Nanobody substitutions against a bacterial sulfur carrier

The target is the bacterial molybdopterin synthase sulfur carrier subunit, with this sequence: MFNVTVEYFASLREQSGVDQEQVQVRARNYLELYRELQSKHGFDLDAAHVQVAVNDEFTLMSHPVQEGVRVVFIPPIAGG

The starting binder, a nanobody numbered sequentially along its chain, is: QVQLVESGGGLVQAGGSLRLSCAASRSDIYVLRMGWYRQAPGKQRELVADITRRGKINYADSVKGRFTIARDNAKNTAYLQMNSLKPEDTAVYYCNANLIDDYARELWGQGTQVTVSS

This is the structural model for those sequences.
């Protein structure tokens, strides 16, 4: 179990209805984390189109989740 | 495409001040980090200052106390206030950003000359 803070940007913020949340998760990596939160909030966007930043660094979705990190999921730009 | 639009710079006497600005050409993208590097003739490019979206700041030791970096996240714009300028601050200053447009990437501005005369 990991305690993490998840921040949402753009359409993901709109779909979740929150700017950020504290969650306790068993996800092993950020791909699994995204999919868990996608199921919780009903995000339309496939993980393949979402970037992740962890503690102010761009991070691969395959990287292991660590306790206490701040995670930002960032969708691609609209219309662009 | 996203571009970094730089402004400021120029010629100034020692002890003077200049303010550099750098704006991403779109405000609807996530800009993780913005900052400046500088390169003087015959020297390697070096970090001057950067700032993250959440406000974490780094300064090169040579500019601490003289330079101040800030950013406006709503405009994806960073500002570098350069005070107490010295001849050794003479360099081309390059805006640098880590951002997401279609994918995560690093982007560089074309550079702004800063010349500090004795």
């Amino acid at each position: 179990m990991f305690n993490v803070t998840v921040e949402y940007f753009a359409s993901l913020r709109e779909q979740s209805g929150v700017d950020q949340e504290q969650v306790q998760v068993r996800a092993r990596n950020y791909l699994e984390l995204y999919r868990e939160l996608q199921s919780k909030h009903g995000f339309d966007l496939d993980a393949a189109h979402v970037q992740v930043a962890v503690n102010d660094e761009f991070t691969l979705m395959s990287h292991p989740v660590q306790e206490g990190v701040r995670v930002v999921f960032i969708p691609p730009i609209a219309g662009g | 495409q996203v571009q970094l639009v730089e402004s400021g710079g120029g010629l100034v006497q020692a002890g003077g001040s200049l303010r550099l600005s750098c704006a991403a050409s779109r405000s609807d993208i996530y800009v993780l980090r913005m900052g400046w590097y500088r390169q003087a003739p015959g020297k390697q490019r070096e970090l001057v200052a950067d700032i993250t979206r959440r406000g974490k700041i780094n300064y090169a030791d040579s500019v601490k106390g003289r330079f101040t970096i800030a950013r406006d996240n709503a405009k994806n714009t960073a500002y570098l206030q350069m005070n107490s300028l010295k001849p050794e601050d003479t360099a081309v200053y390059y805006c640098n950003a880590n951002l997401i447009d279609d994918y995560a990437r690093e982007l560089w501005g074309q550079g702004t000359q800063v010349t500090v005369s004795s």

All structures and binding changes here are computed predictions, not experimental observations.

Problem: In the binder's CDR1 loop, what does Y to V at position 30 do?

Solution: It is predicted to be deleterious, and the starting design remains the running best. Binder Y30 lies against target F9, V72 and I74, whereas the valine variant cannot be placed reliably. Valine is probably too short to cover this hydrophobic patch.

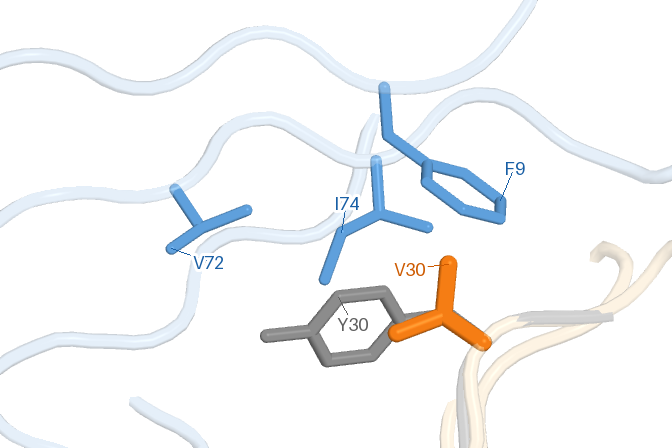
Y to V at position 30, overlaid on the earlier pose near target F9, V72 and I74, with the old side chain gray, the new one orange and target residues blue. In every panel, a dashed line is a polar contact in that particular model; the description keeps to bonds found in a majority of the models.

Problem: How does R to H at position 54, in CDR2, fare?

Solution: The variant is superior by the score and becomes the running best. Binder R54 forms a salt bridge with target E7 but sits close to the like-charged target R70. H54 still rests against R70 and hydrogen-bonds to target E7 and D56, probably keeping polar partners while easing repulsion. Binder Y30 also gains a hydrogen bond to E7, and binder D102 one to the backbone of target I77, while binder L32 loses contact with target E57.

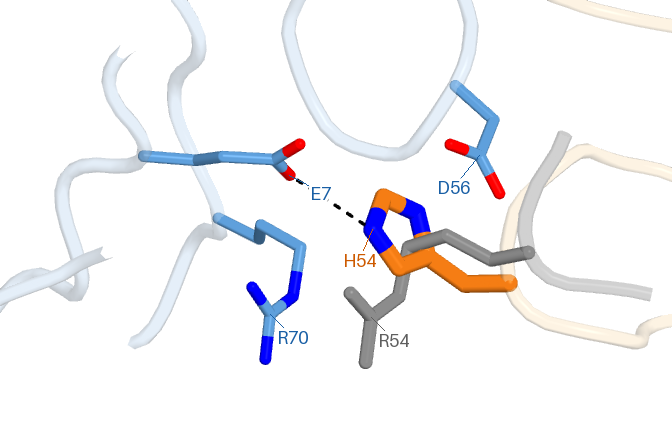
R to H at position 54, with target E7, D56 and R70.

Problem: What follows from R to K at position 26, in CDR1, with D to L at position 102, in CDR3?

Solution: The pair is predicted to be neutral and is not kept. Binder R26 and D102 hydrogen-bond to the backbone of target A78 and I77, respectively. K26 only grazes target G79 and G80, but the backbone of L102 bonds to target Q51, and that of binder D101 to the I77 backbone. Gains and losses may cancel.

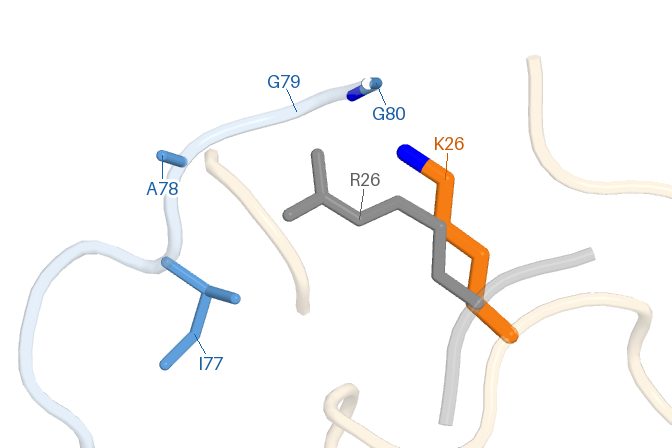
R to K at position 26, beside target I77, A78, G79 and G80.

Problem: This round combines I to V at position 29 with L to D at position 32, both in CDR1. What happens?

Solution: The variant is far inferior by the score and is dropped. Binder I29 contacts target I77, and binder L32 contacts target D56 and F58; after the change, no dependable complex emerges. Aspartate may be repelled by D56 and suit the F58 ring poorly, though neither substitution is tested alone.

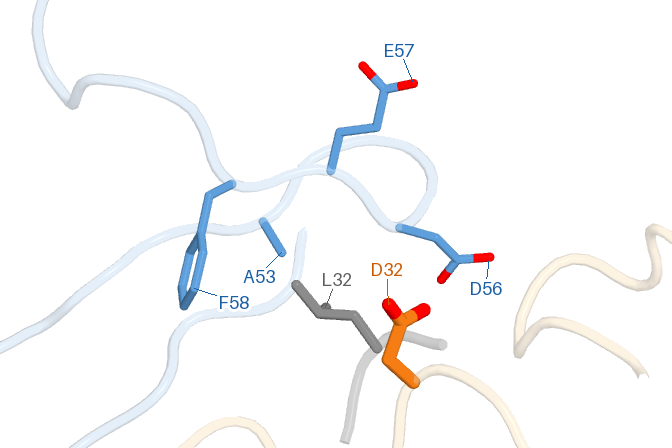
L to D at position 32, near target A53, D56, E57 and F58.

Problem: What is the effect of Y to F at position 30 with T to I at position 52, in CDR2?

Solution: The prediction is deleterious, so the running best stands. Binder F30 keeps the hydrophobic contacts and adds target F58, but cannot hydrogen-bond to target E7. Binder I52 still touches target D56 but lacks threonine's hydrogen bond to it. Binder R53 gains a salt bridge with E7, while binder D102 loses its bond to target I77. Either missing hydroxyl could contribute to the decline.

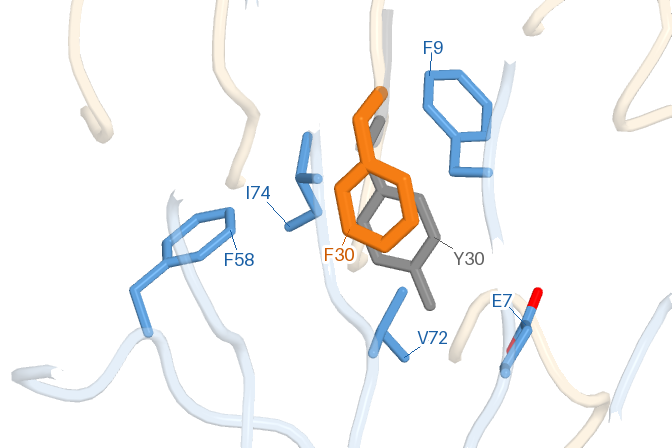
Y to F at position 30, with target E7, F9, F58, V72 and I74.

Problem: How does the binder respond to Y to H at position 30 and D to G at position 102?

Solution: These substitutions are predicted to be strongly deleterious and are discarded. The modelled placement becomes uncertain. Histidine is smaller and more polar than binder Y30, so it may cover target F9, V72 and I74 poorly. Glycine removes the side chain that bonds to target I77 and may also loosen CDR3.

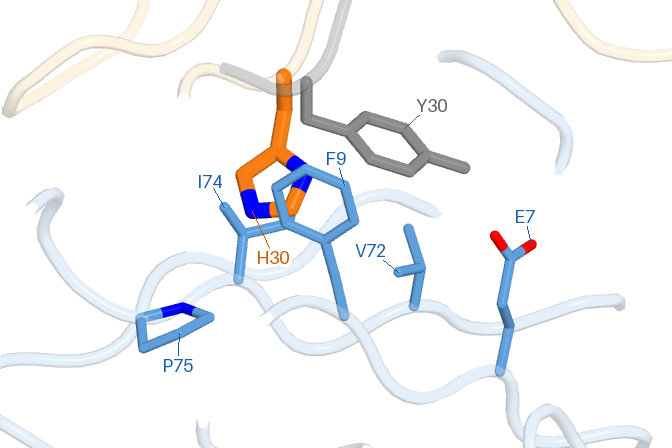
Y to H at position 30, overlaid on the earlier pose near target E7, F9, V72, I74 and P75.

Problem: Consider L to Y at position 32 with D to L at position 102. How does this compare with the running best?

Solution: It is much inferior by the score and is set aside. No trustworthy binding arrangement is found. Binder L102 has already appeared in a neutral pair, so suspicion falls on Y32, whose ring may not fit where leucine meets target D56 and F58.

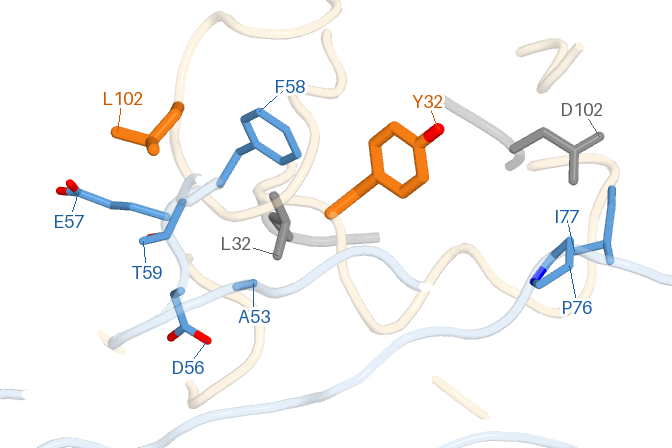
L to Y at position 32 and D to L at position 102, overlaid on the earlier pose near target D56, F58, P76 and I77.

Problem: What comes of Y to Q at position 30 alongside L to F at position 32?

Solution: A strongly deleterious effect is predicted, leaving the running best unchanged. The variant's position on the target is unresolved. Binder Q30 could form hydrogen bonds but has no ring to lay against target F9, while binder F32 may crowd the surface near target D56. Their separate effects are unknown.

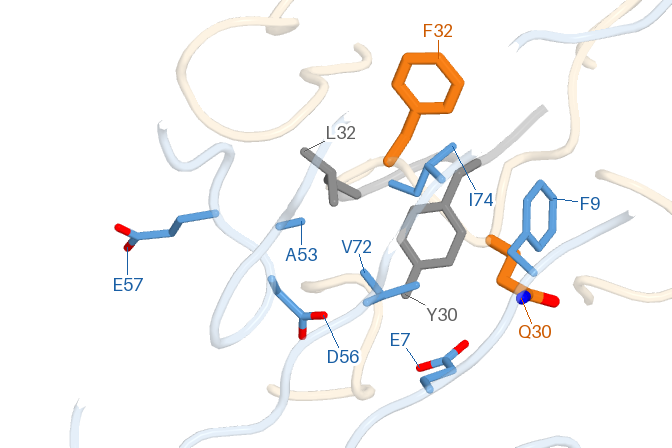
Y to Q at position 30 and L to F at position 32, overlaid on the earlier pose near target E7, F9, D56 and I74.

Problem: What does L to I at position 99, in CDR3, do on its own?

Solution: By the score it is inferior, and leucine stays. Binder L99 makes no consistent target contact and I99 only brushes target F58, yet the binder shifts. Binder R33 gains a salt bridge with target E57 and a backbone hydrogen bond to target D56, but binder Y30 loses its bond to target E7 and its contacts with target V72 and I74. Branching nearer the backbone may reshape the loop and so displace the tyrosine.

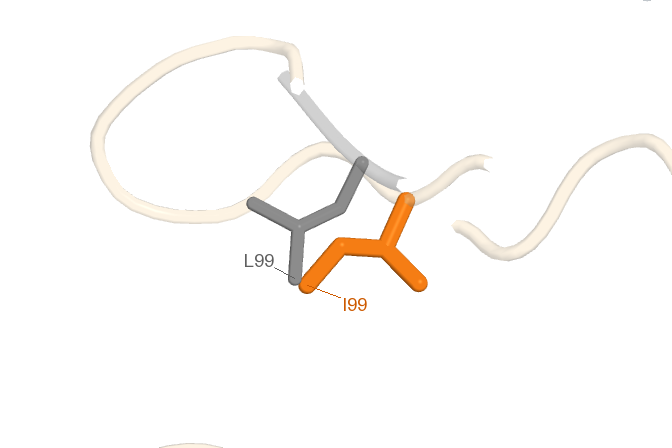
L to I at position 99, with no target residue close enough to be drawn.

Problem: This round pairs D to W at position 28, in CDR1, with R to A at position 53, in CDR2. What is the result?

Solution: The pair is predicted to be highly deleterious and is not adopted. Binder D28 only skims target F9 and I77, as binder R53 does target E7, F9 and D56. Such light contacts do not explain why the variant has no reliable placement.

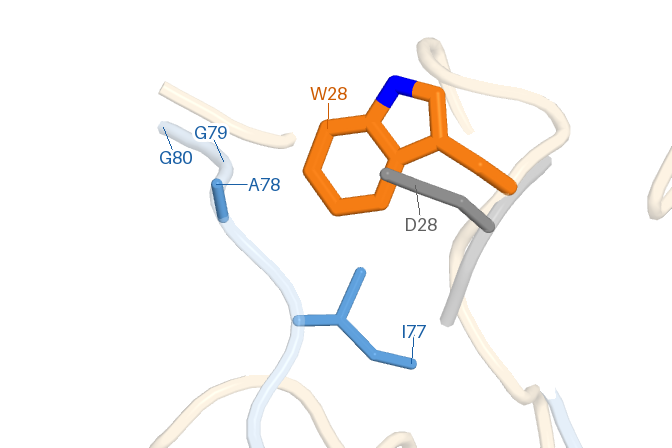
D to W at position 28, near target I77, A78, G79 and G80.

Problem: How do I to L at position 29 and Y to W at position 30 fare together?

Solution: They are far inferior by the score, and neither is kept. The predicted complex is unreliable. Binder W30 is aromatic but bulkier than tyrosine and lacks the hydroxyl suited to target E7, suggesting that a ring alone is insufficient. Binder L29 could also alter the fit against target I77.

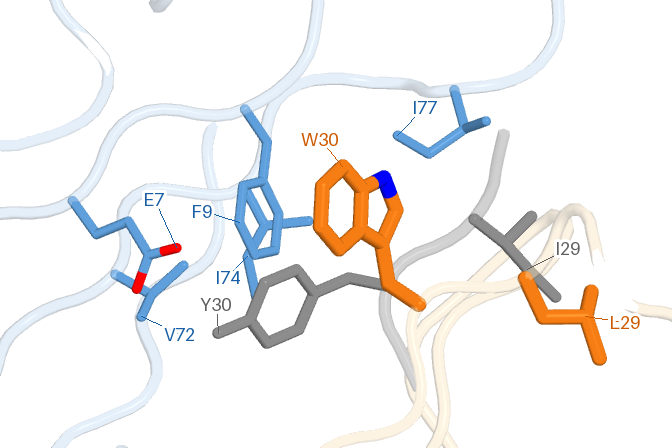
I to L at position 29 and Y to W at position 30, overlaid on the earlier pose near target E7, F9, V72, I74 and I77.

Problem: What follows from H to F at position 54 with D to G at position 101, in CDR3?

Solution: The combination is predicted to be strongly deleterious, and the running best holds. Binder F54 keeps histidine's backbone bond to target D56 and its contact with target R70, but its ring cannot hydrogen-bond to target E7 or D56. Binder G101 trades faint contacts with target P76 and I77 for one with target Q51. Binder D102 also loses target I77, and binder A104 loses target F58. Both lost polar bonds and a looser CDR3 may contribute.

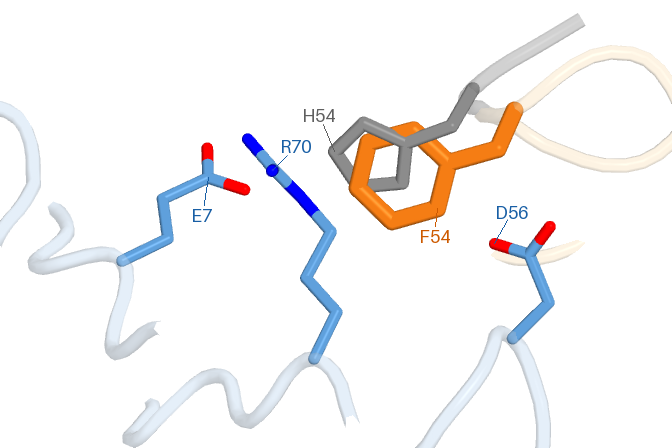
H to F at position 54, with target E7, D56 and R70.

Problem: Within CDR3, what is the effect of D to L at position 101 and Y to D at position 103?

Solution: This variant is far superior by the score and becomes the running best. Where binder D101 only grazes target P76 and I77, L101 settles against target I77 and G80. Binder Y103 has no lasting contact, and D103 just reaches target Q51. Leucine's nonpolar fit against I77 is a plausible cause, though the pair shares the credit.

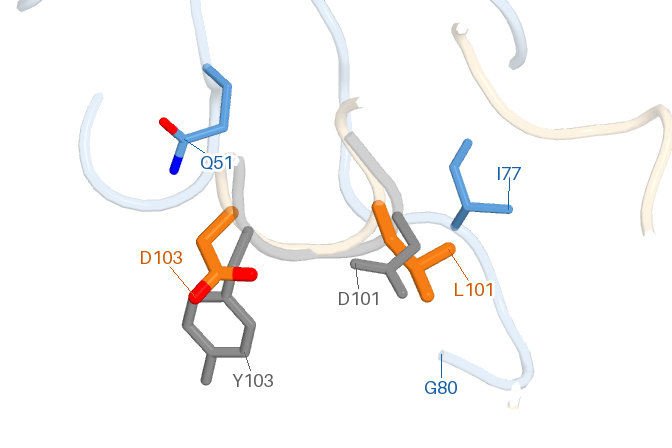
D to L at position 101 and Y to D at position 103, with target Q51, I77 and G80.

Problem: What happens with Y to R at position 30 and T to K at position 52?

Solution: Both are discarded, as the pair is predicted to be highly deleterious. No credible placement remains. Positive charges might seem to suit target E7 and D56, but arginine probably covers the hydrophobic patch poorly, and lysine is much longer than binder T52, which already hydrogen-bonds to D56.

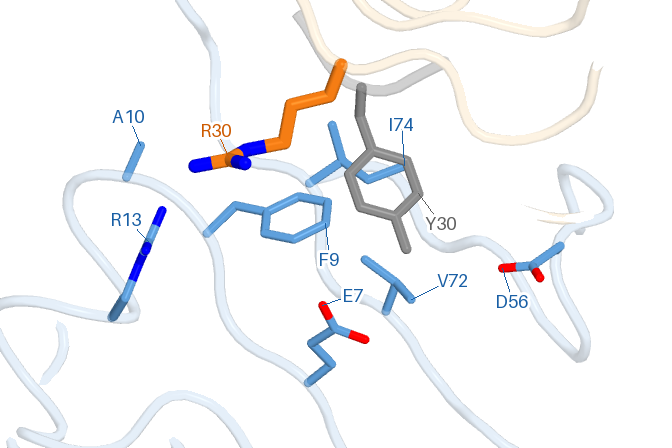
Y to R at position 30, with target E7, F9, D56, V72 and I74 among those drawn.

Problem: How does D to Q at position 28 with Y to I at position 30 compare?

Solution: It proves much inferior by the score and is dropped. The binder again lacks a well-defined position. Binder D28 makes only glancing contacts, so losing Y30 is the likelier cause: isoleucine, like valine, offers neither a broad ring for target F9 nor a hydroxyl for target E7.

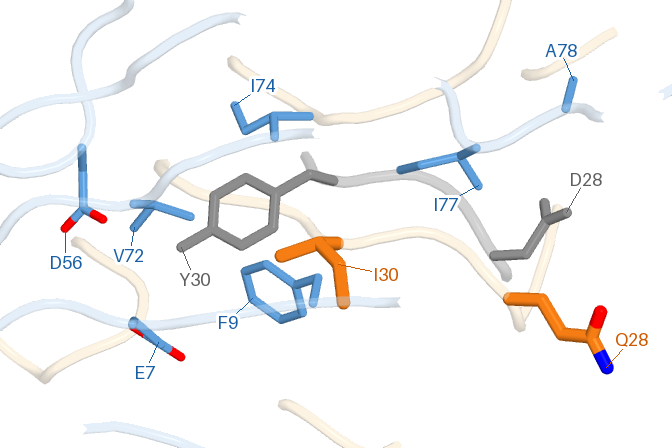
D to Q at position 28 and Y to I at position 30, near target E7, F9, V72, I74 and I77.

Problem: What results from I to V at position 29 with A to L at position 104, in CDR3?

Solution: The pair is predicted to be beneficial and becomes the running best. Binder residue 29 lightly touches target F9 before and after. Binder A104 contacts target F58, whereas L104 has no regular partner. Instead, binder R105 now lies against F58 and hydrogen-bonds to target Q51, while binder L101 loses target G80. The gain may come indirectly from a rearranged CDR3. Valine's acceptance here also suggests that D32 caused the earlier pair's setback, although the surrounding sequence differs.

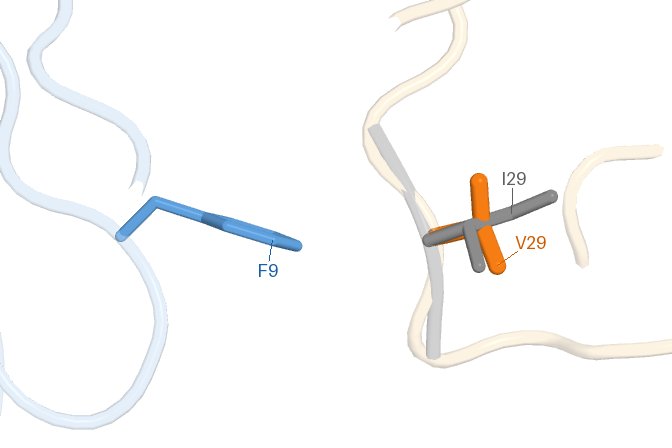
I to V at position 29, beside target F9.

That variant is the overall best, far superior to the start by the score, with a confidently predicted interface. It carries I to V at position 29, R to H at position 54, D to L at position 101, Y to D at position 103 and A to L at position 104.

Its sequence is: QVQLVESGGGLVQAGGSLRLSCAASRSDVYVLRMGWYRQAPGKQRELVADITRHGKINYADSVKGRFTIARDNAKNTAYLQMNSLKPEDTAVYYCNANLILDDLRELWGQGTQVTVSS

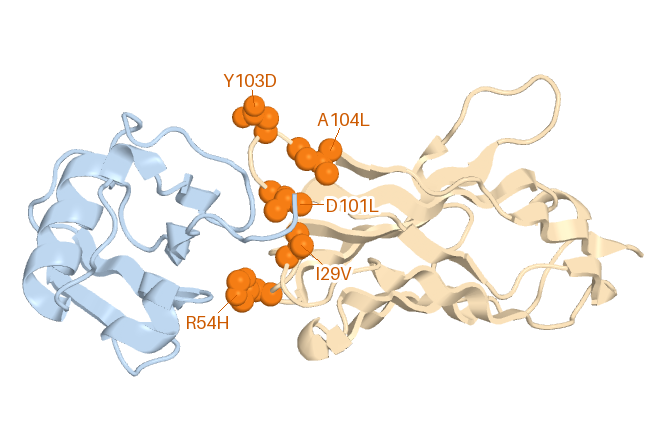
The final complex, with the target pale blue, the binder pale orange and side chains differing from the start as orange spheres.

Against this target, the predictions favor tyrosine at binder position 30, covering the strand residues F9, V72 and I74 of the target while hydrogen-bonding to its E7. They favor compact hydrogen-bonding side chains, binder T52 and H54, beside target D56, and leucine at binder position 32. In CDR3, binder I100 supplies nonpolar contact with target Q51, F58 and I74, while binder R105 and the backbone of binder D102 bond to Q51. Binder R26 bonds to the backbone of target A78. Leucine at 101 with aspartate at 103 is favored as a pair.

The predictions argue against replacing binder Y30, placing arginine at 54 near target R70, or putting isoleucine at 99. Acidic or aromatic residues at 32, glycine at 101 or 102, and losing the hydrogen-bonding groups at 52 or 54 also look unfavorable, though that evidence comes only from paired substitutions.